# Minibinder design against ArsD

The target was the arsenical resistance operon transcriptional repressor ArsD from Paenibacillus.

Target sequence: MKKIDVFDSGGCCSTNVTDPKAKMNSIRFSAAANNLFVKGYDINRYSLLSHTEVFNSNEQVKTLMDADLNNLPITIVNGEVVKTQDFPSNEELSEWLNISVEEILKKQTVNIQINSCQDSE

Starting binder sequence: GTYPFEILFEEDGTIELKEVDPPPGRKPREFILRPDPETESTNYVEEKGEPISKDEVRQILARLKRLSPNPFRLVIQ

In silico complex, binder last:
Amino acid sequence: MKKIDVFDSGGCCSTNVTDPKAKMNSIRFSAAANNLFVKGYDINRYSLLSHTEVFNSNEQVKTLMDADLNNLPITIVNGEVVKTQDFPSNEELSEWLNISVEEILKKQTVNIQINSCQDSE
Amino acid sequence: GTYPFEILFEEDGTIELKEVDPPPGRKPREFILRPDPETESTNYVEEKGEPISKDEVRQILARLKRLSPNPFRLVIQ
Repeated sequence: MKKIDVFDSGGCCSTNVTDPKAKMNSIRFSAAANNLFVKGYDINRYSLLSHTEVFNSNEQVKTLMDADLNNLPITIVNGEVVKTQDFPSNEELSEWLNISVEEILKKQTVNIQINSCQDSE
Repeated sequence: GTYPFEILFEEDGTIELKEVDPPPGRKPREFILRPDPETESTNYVEEKGEPISKDEVRQILARLKRLSPNPFRLVIQ
């Protein structure tokens, strides 16, 4: 199964809070990624503001960032850079993971542990 | 106990949960987490079906954060 890592700027004070299109696309990608994660896919999103060490430890990401910060977001599939400057589309995720877009957007059953004492029920 | 829920992360940031196969005599617990327009990490909870306690909601939210181990903007503030 392919591993997908997406490296994002974290919106250091620029586009993630003030550009509605970029914000909606970021939210769209997070929803797709979360749906895939609960289905068992290995997909991760890293923020430069929160995970600086992960960015610096990946020589491909570091090289692209040092050349142009606008290369973010950067997508790596199984250790290879496959996309820069935007988040993966649902169609790209579908192709890389061999899963239909319909399945990416479909509900998934998960088991949730809920502990209730007699007093709270 | 451990309960099966259908979960969906919607493209607008909404998260839907609905209990599957509730015990006899009880309706499925169902609720929706809507994104706060100002802080994408704070969601409003809309309850449907069987009422749930604040403690149960808190446990479900903690589980959802583990099901989204990536530091997505949707859950960070």

Every structure and outcome here came from computational prediction, and none was measured in a lab.

## The first strand and outlying contacts

The first candidate carried the binder mutations P37D and L74H, and its predicted strength of binding persisted. Binder P37, in a loop, had only grazed target K23, and L74, on the fifth strand, had grazed target N34. Neither replacement held a steady contact, suggesting that little had depended on either side chain. The starting design remained the running best.

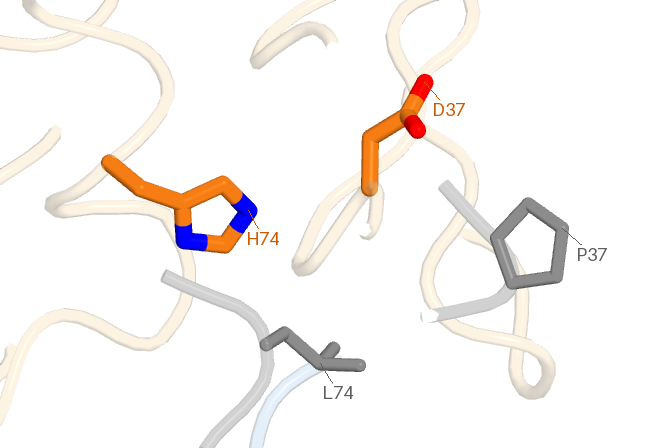
L74H and P37D, with the old binder laid onto the new pose, old side chains in gray and new ones in orange; target residues, blue in close-ups, are too distant to appear here. The close-ups each come from a single predicted structure, whose polar contacts are dashed; the text follows the consensus of the predictions, so the two can differ.

I7Q with R73Q amounted to a large downgrade to predicted binding. Binder I7, on the first strand, had paired its backbone with target Q108 and rested against Q108 and V110, while binder R73, on the fifth strand, had only brushed target R45. The variant could not be placed on the target with confidence. A polar glutamine may have suited the nonpolar V110 surface poorly, though R73Q could also have contributed.

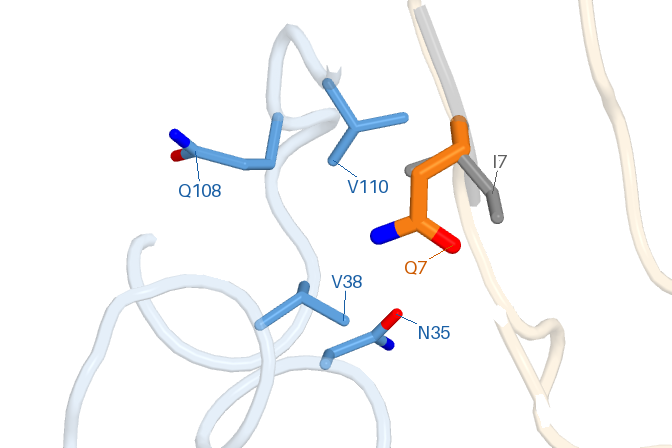
Binder mutation I7Q beside target N35, V38, Q108 and V110.

E6P with F9H greatly weakened modelled binding. Both lay on the binder's first strand, where E6 had leaned on target K107 and F9 had nestled among A31, N34, N35 and V38 of a target helix. No reliable complex emerged. Proline restricts the backbone and can distort a strand, and histidine is more polar than phenylalanine, so either could have been responsible.

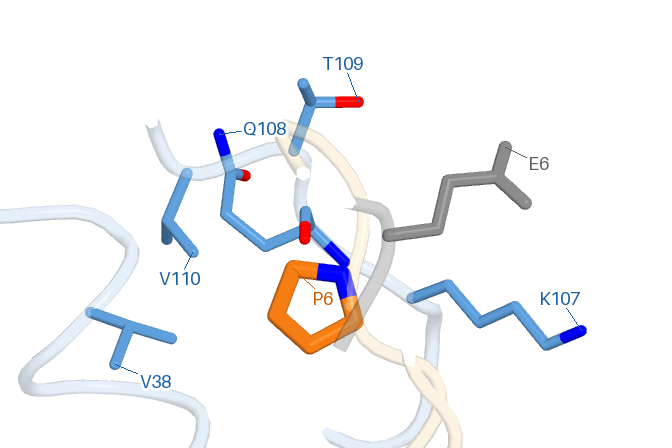
E6P, with the variant laid onto the earlier pose, near target V38, K107, Q108, T109 and V110.

For the L17R and F72D variant, the predicted strength of binding shrank. Binder F72, in a loop, had lain against target S30, whereas aspartate only skimmed target S50. On the binder's second strand, L17 had lightly touched target I112, and arginine found no lasting partner. Trading nonpolar contacts for unpaired charges was a plausible cause, but the two effects could not be separated.

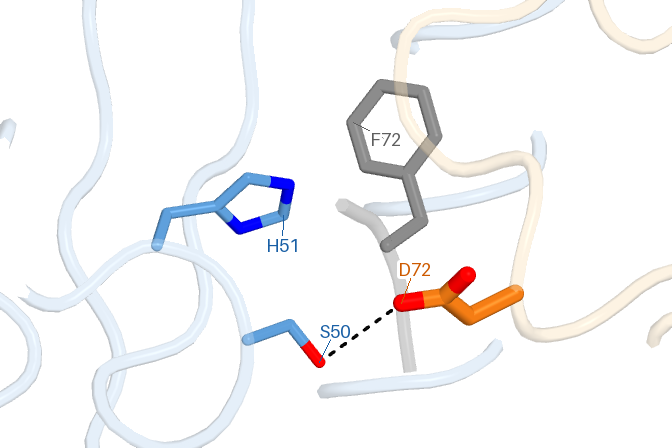
F72D near target S50 and H51, with the old binder laid onto the new pose.

T2N with L67N counted as a neutral change for computed binding. On the first strand, binder T2 had touched target N111 and hydrogen-bonded to Q113; asparagine bonded to the target I112 backbone instead. In the binder's helix, L67 had lacked a steady contact, while N67 met target A33 and formed hydrogen bonds with S30, I43 and R45. These brought no net gain, perhaps because polar groups must give up water to pair, and because the first strand lost some packing against target K107 and Q108.

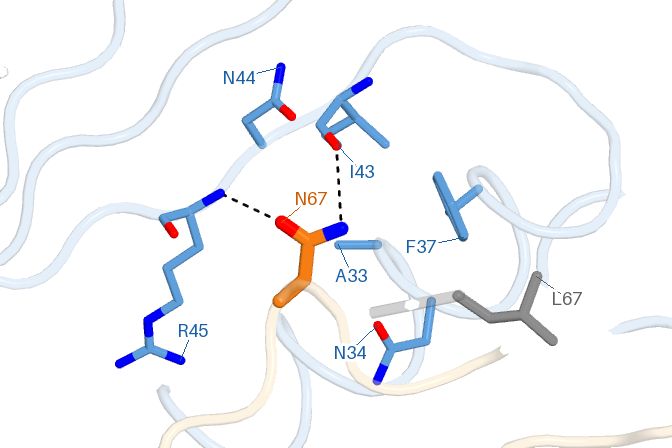
L67N among target A33, N34, F37, I43, N44 and R45, with the old binder laid onto the new pose.

E6P with D12Y sharply weakened predicted binding. Binder D12, in the loop after the first strand, had made only glancing contact with target I27, and E6 had rested on target K107. The variant had no dependable placement. This second such result with proline at position 6 pointed to a disturbed strand, although the bulky tyrosine could not be ruled out.

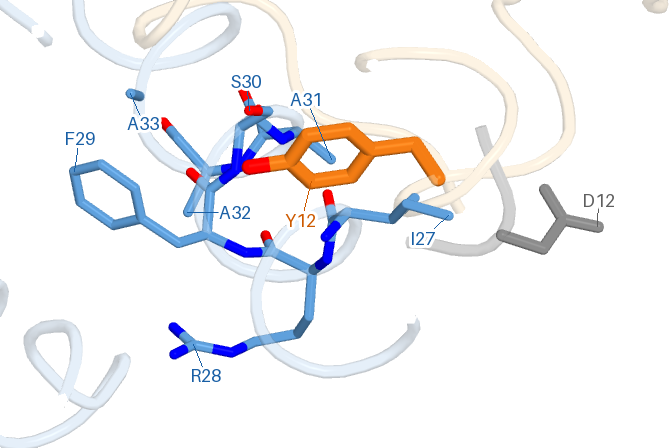
D12Y beside target residues I27 through A33, with the variant laid onto the earlier pose.

## The ends of the first strand and the binder's helix

With T2I and E56K, the modelled strength of binding held steady. Isoleucine at binder position 2 lay against target N111 and Q113 but could not supply threonine's hydrogen bond. In the binder's helix, E56 had pressed against target I114, which lysine scarcely reached. Neither the hydroxyl nor the negative charge appeared essential, and the starting design stayed the running best.

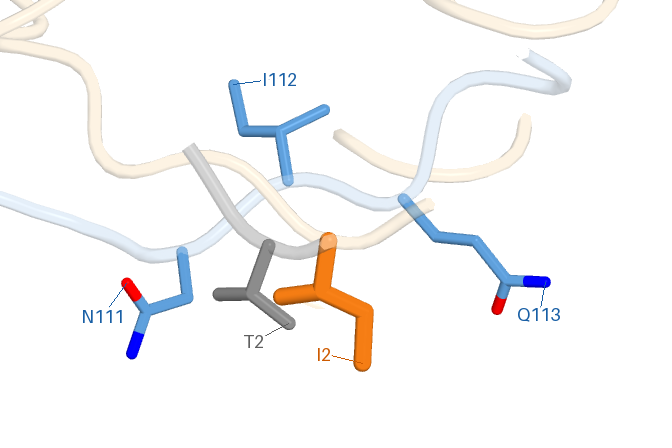
Binder mutation T2I beside target N111, I112 and Q113.

F9Q with R63L was a major downgrade to expected binding. Glutamine removed the binder's aromatic ring from the target helix around A31 and V38. Leucine replaced an arginine in the binder's helix that had just reached target I112. The prediction settled on no trustworthy arrangement. Since F9 had been much more closely engaged, loss of its ring seemed the likelier cause.

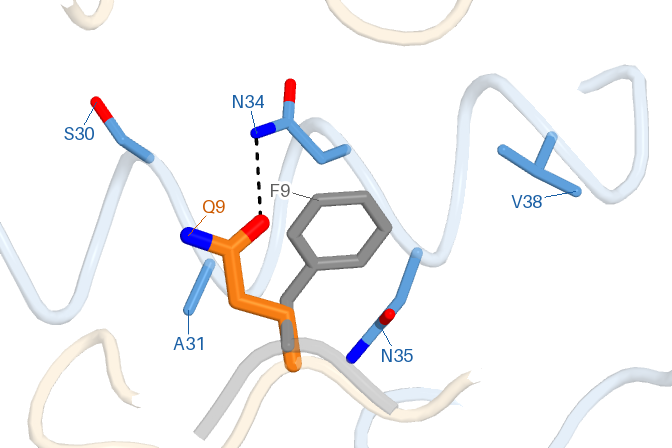
Binder mutation F9Q facing target S30, A31, N34, N35 and V38.

G1M with P37S had essentially no effect on predicted binding. At the tip of the binder's first strand, methionine kept glycine's backbone pairing with target I114, although the hydrogen bonds from binder positions 1 and 2 to target Q113 disappeared. Binder S37 brushed target K23 much as proline had. Backbone pairing is open to most residues, which may explain the tolerance at the tip.

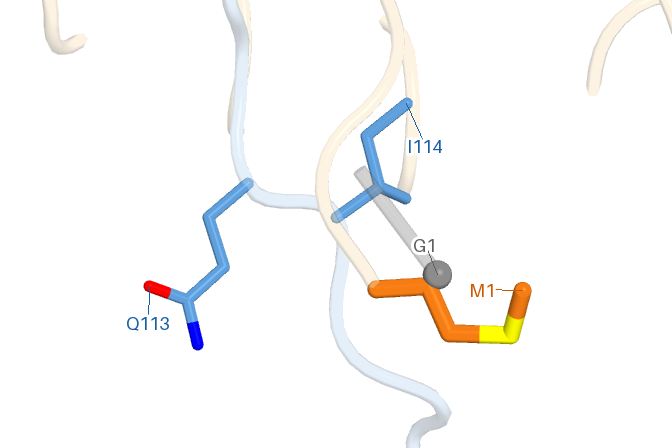
Binder mutation G1M next to target Q113 and I114.

For the E6S and P69Y variant, computed binding strength persisted. Serine at binder position 6 exchanged glutamate's packing against target K107 for faint contacts with K107, Q108 and T109. In the loop after the binder's helix, P69 had had no steady partner, and tyrosine settled against target R45. Unless the two changes offset each other, glutamate was dispensable, which fitted the idea that proline at position 6 had troubled the backbone.

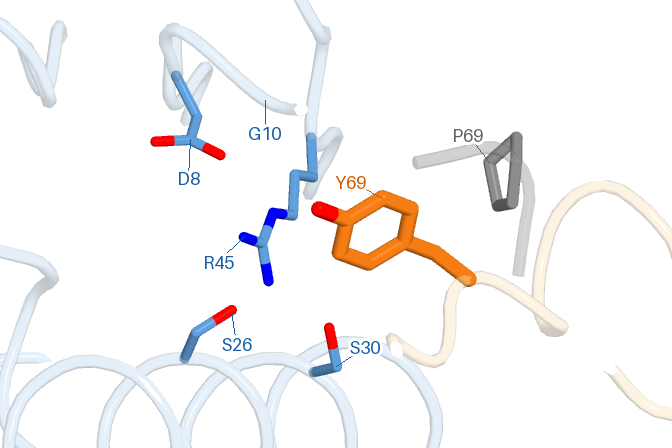
P69Y near target D8, G10, S26, S30 and R45, with the old binder laid onto the new pose.

Q59H with P69M was a neutral pair for predicted binding. Binder Q59, in the helix, had contacted target I114 and N115 and hydrogen-bonded to the N115 backbone; histidine merely grazed target Q113 and N115. Binder M69 only skimmed target R45. The glutamine's hydrogen bond apparently contributed little.

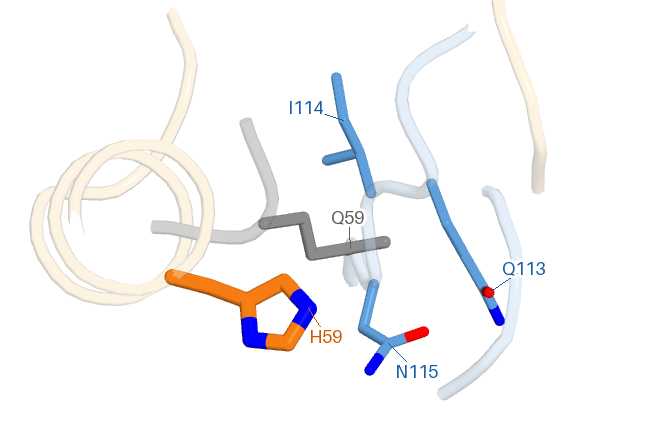
Binder mutation Q59H beside target Q113, I114 and N115.

F9V with R63L severely weakened modelled binding. Valine kept binder position 9 nonpolar, but was probably too short to span target A31, N34, N35 and V38 as phenylalanine had. No convincing complex was found. Because R63L again came along in the binder's helix, the loss could not be assigned to position 9 alone.

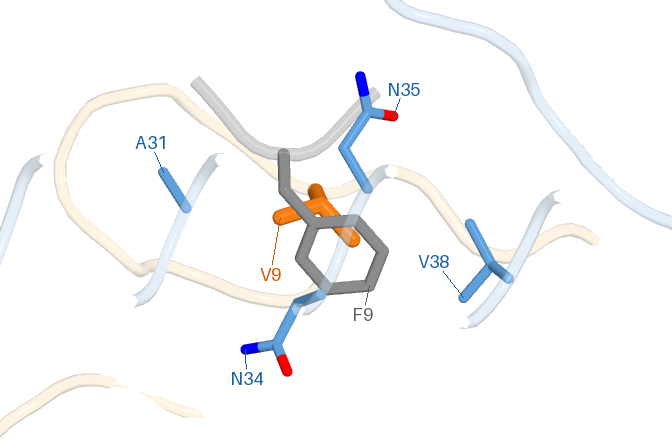
Binder mutation F9V opposite target A31, N34, N35 and V38.

For the F9A and R63E variant, the predicted strength of binding shrank drastically. Alanine left only a methyl group where the binder's ring had met the target helix, and glutamate reversed the binder's charge near target I112. The binder's placement was again uncertain. Every candidate lacking F9 had fared far worse, which suggested a need for the ring, though each had also carried E6P or a change at R63. The running best was still the starting design.

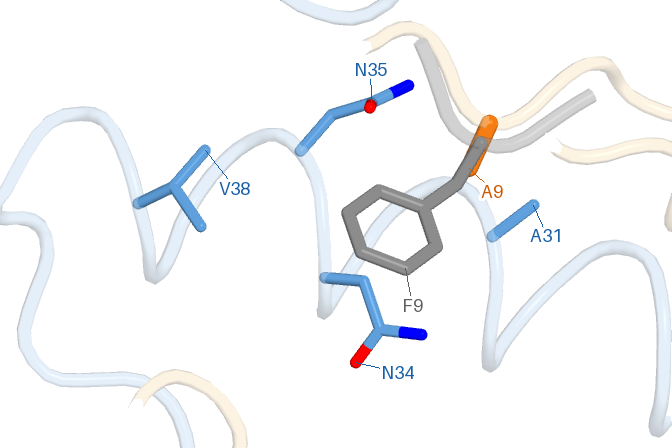
Binder mutation F9A with target A31, N34, N35 and V38.

## The middle of the first strand and the loop after the helix

E6D with E38D was an upgrade to predicted binding. Where binder E6 had simply rested against target K107, aspartate kept that contact and added a salt bridge to K107 and a hydrogen bond to target T109. The shorter side chain presumably held its carboxylate in a better position for both. Elsewhere, binder Y3 gained a hydrogen bond to target D119, and binder P69 came against target N34. The binder's loop residue 38 had no steady contact before or after, making E6D the likelier contributor, though it was not tested alone. Both mutations were carried forward in the new running best.

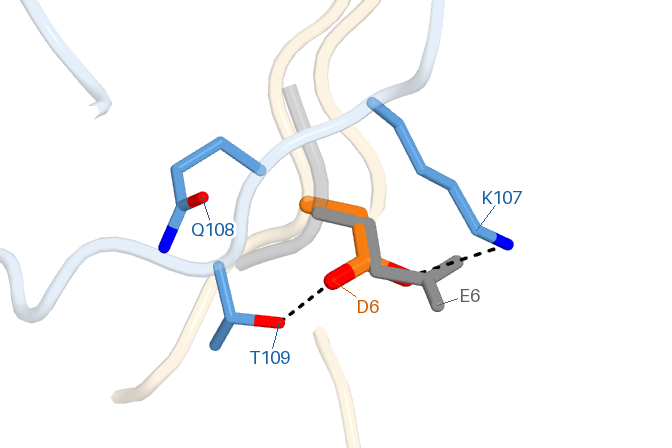
Binder mutation E6D alongside target K107, Q108 and T109.

F31L with P69I improved modelled binding. In the running best, binder P69 had lain against target N34 and F37. Isoleucine packed against target A33, F37 and N44, and its backbone hydrogen-bonded to N34. A branched nonpolar side chain probably suited this patch, and removing proline may have let the loop adjust. The gain came despite the loss of hydrogen bonds from binder Y3 to target D119 and from binder S68 to target N34. Binder position 31, on the third strand, held no steady contact in either form, but an indirect effect remained possible. Both mutations joined the running best.

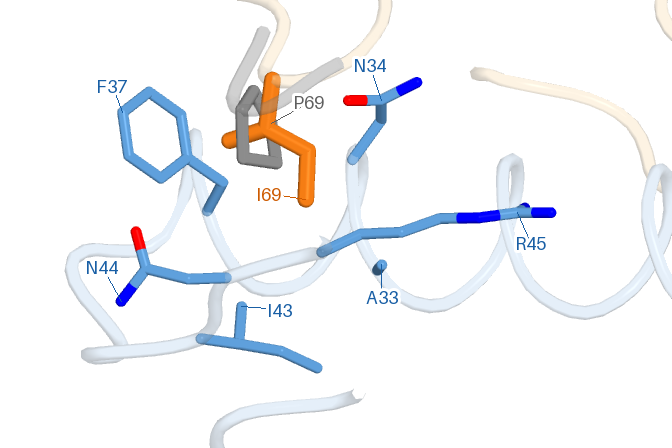
Binder mutation P69I among target A33, N34, F37, I43, N44 and R45.

For the I7L and I69F variant, the expected strength of binding persisted. Leucine at binder position 7 preserved the backbone pairing with target Q108 and the contact with V110, and also reached target V38. Binder F69 retained the backbone hydrogen bond to target N34 and the packing against F37 and N44, but not A33. Both sites seemed able to accept another sizeable hydrophobic residue. Neither mutation was kept.

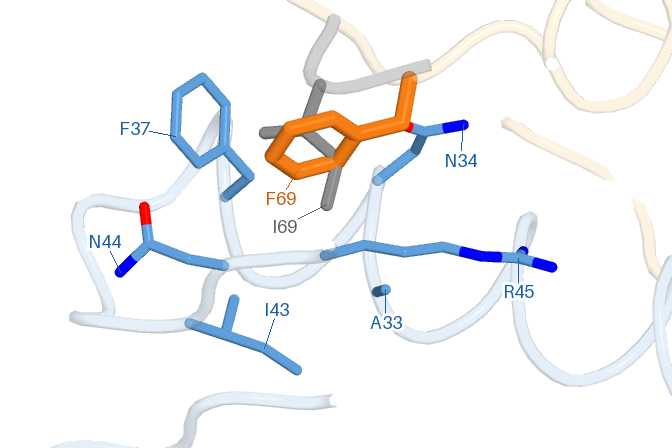
Binder mutation I69F among target A33, N34, F37, I43, N44 and R45.

## The whole interface

The best design overall carried E6D, F31L, E38D and P69I. It was predicted to bind far better than the starting design, and its interface was modelled with confidence.

Final binder sequence: GTYPFDILFEEDGTIELKEVDPPPGRKPRELILRPDPDTESTNYVEEKGEPISKDEVRQILARLKRLSINPFRLVIQ

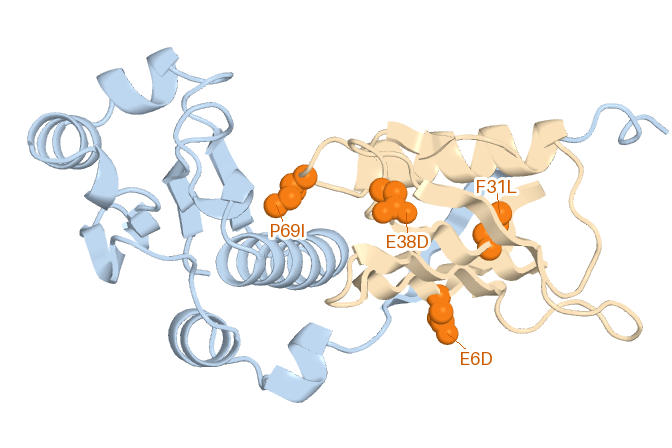
The whole final complex, with the target in pale blue, the binder in pale orange and the side chains that differ from the start as orange spheres.

The predictions favored a binder whose first strand paired, through the backbones of positions 1, 3, 5 and 7, with the target strand running from Q108 to I114. On that binder strand, they favored aspartate at 6 for target K107 and T109, isoleucine or leucine at 7 for target V110, and phenylalanine at 9 for the target helix from A31 to V38. Binder Y3, F5 and I60 covered the nonpolar surface of target I112 and I114, and binder E11 hydrogen-bonded to target N90, though none of these was varied.

At binder position 69, the preferred designs set isoleucine or phenylalanine against target F37 and N44. Tyrosine and methionine, tried on the starting design, lay toward target R45 and brought no evident gain. Binder positions 1, 2, 37, 56, 59, 67 and 74 tolerated the substitutions tried.

Since all mutations came in pairs, the choices to avoid were inferences. The predictions disfavored binders with proline at 6, a polar residue at 7, a smaller or more polar residue at 9, or charges at both 17 and 72. Changes to binder D12, R63 and R73 appeared only in candidates with far weaker predicted binding, so keeping them was the cautious choice, especially R63, which in the final design hydrogen-bonded to the target N111 backbone and rested against I112.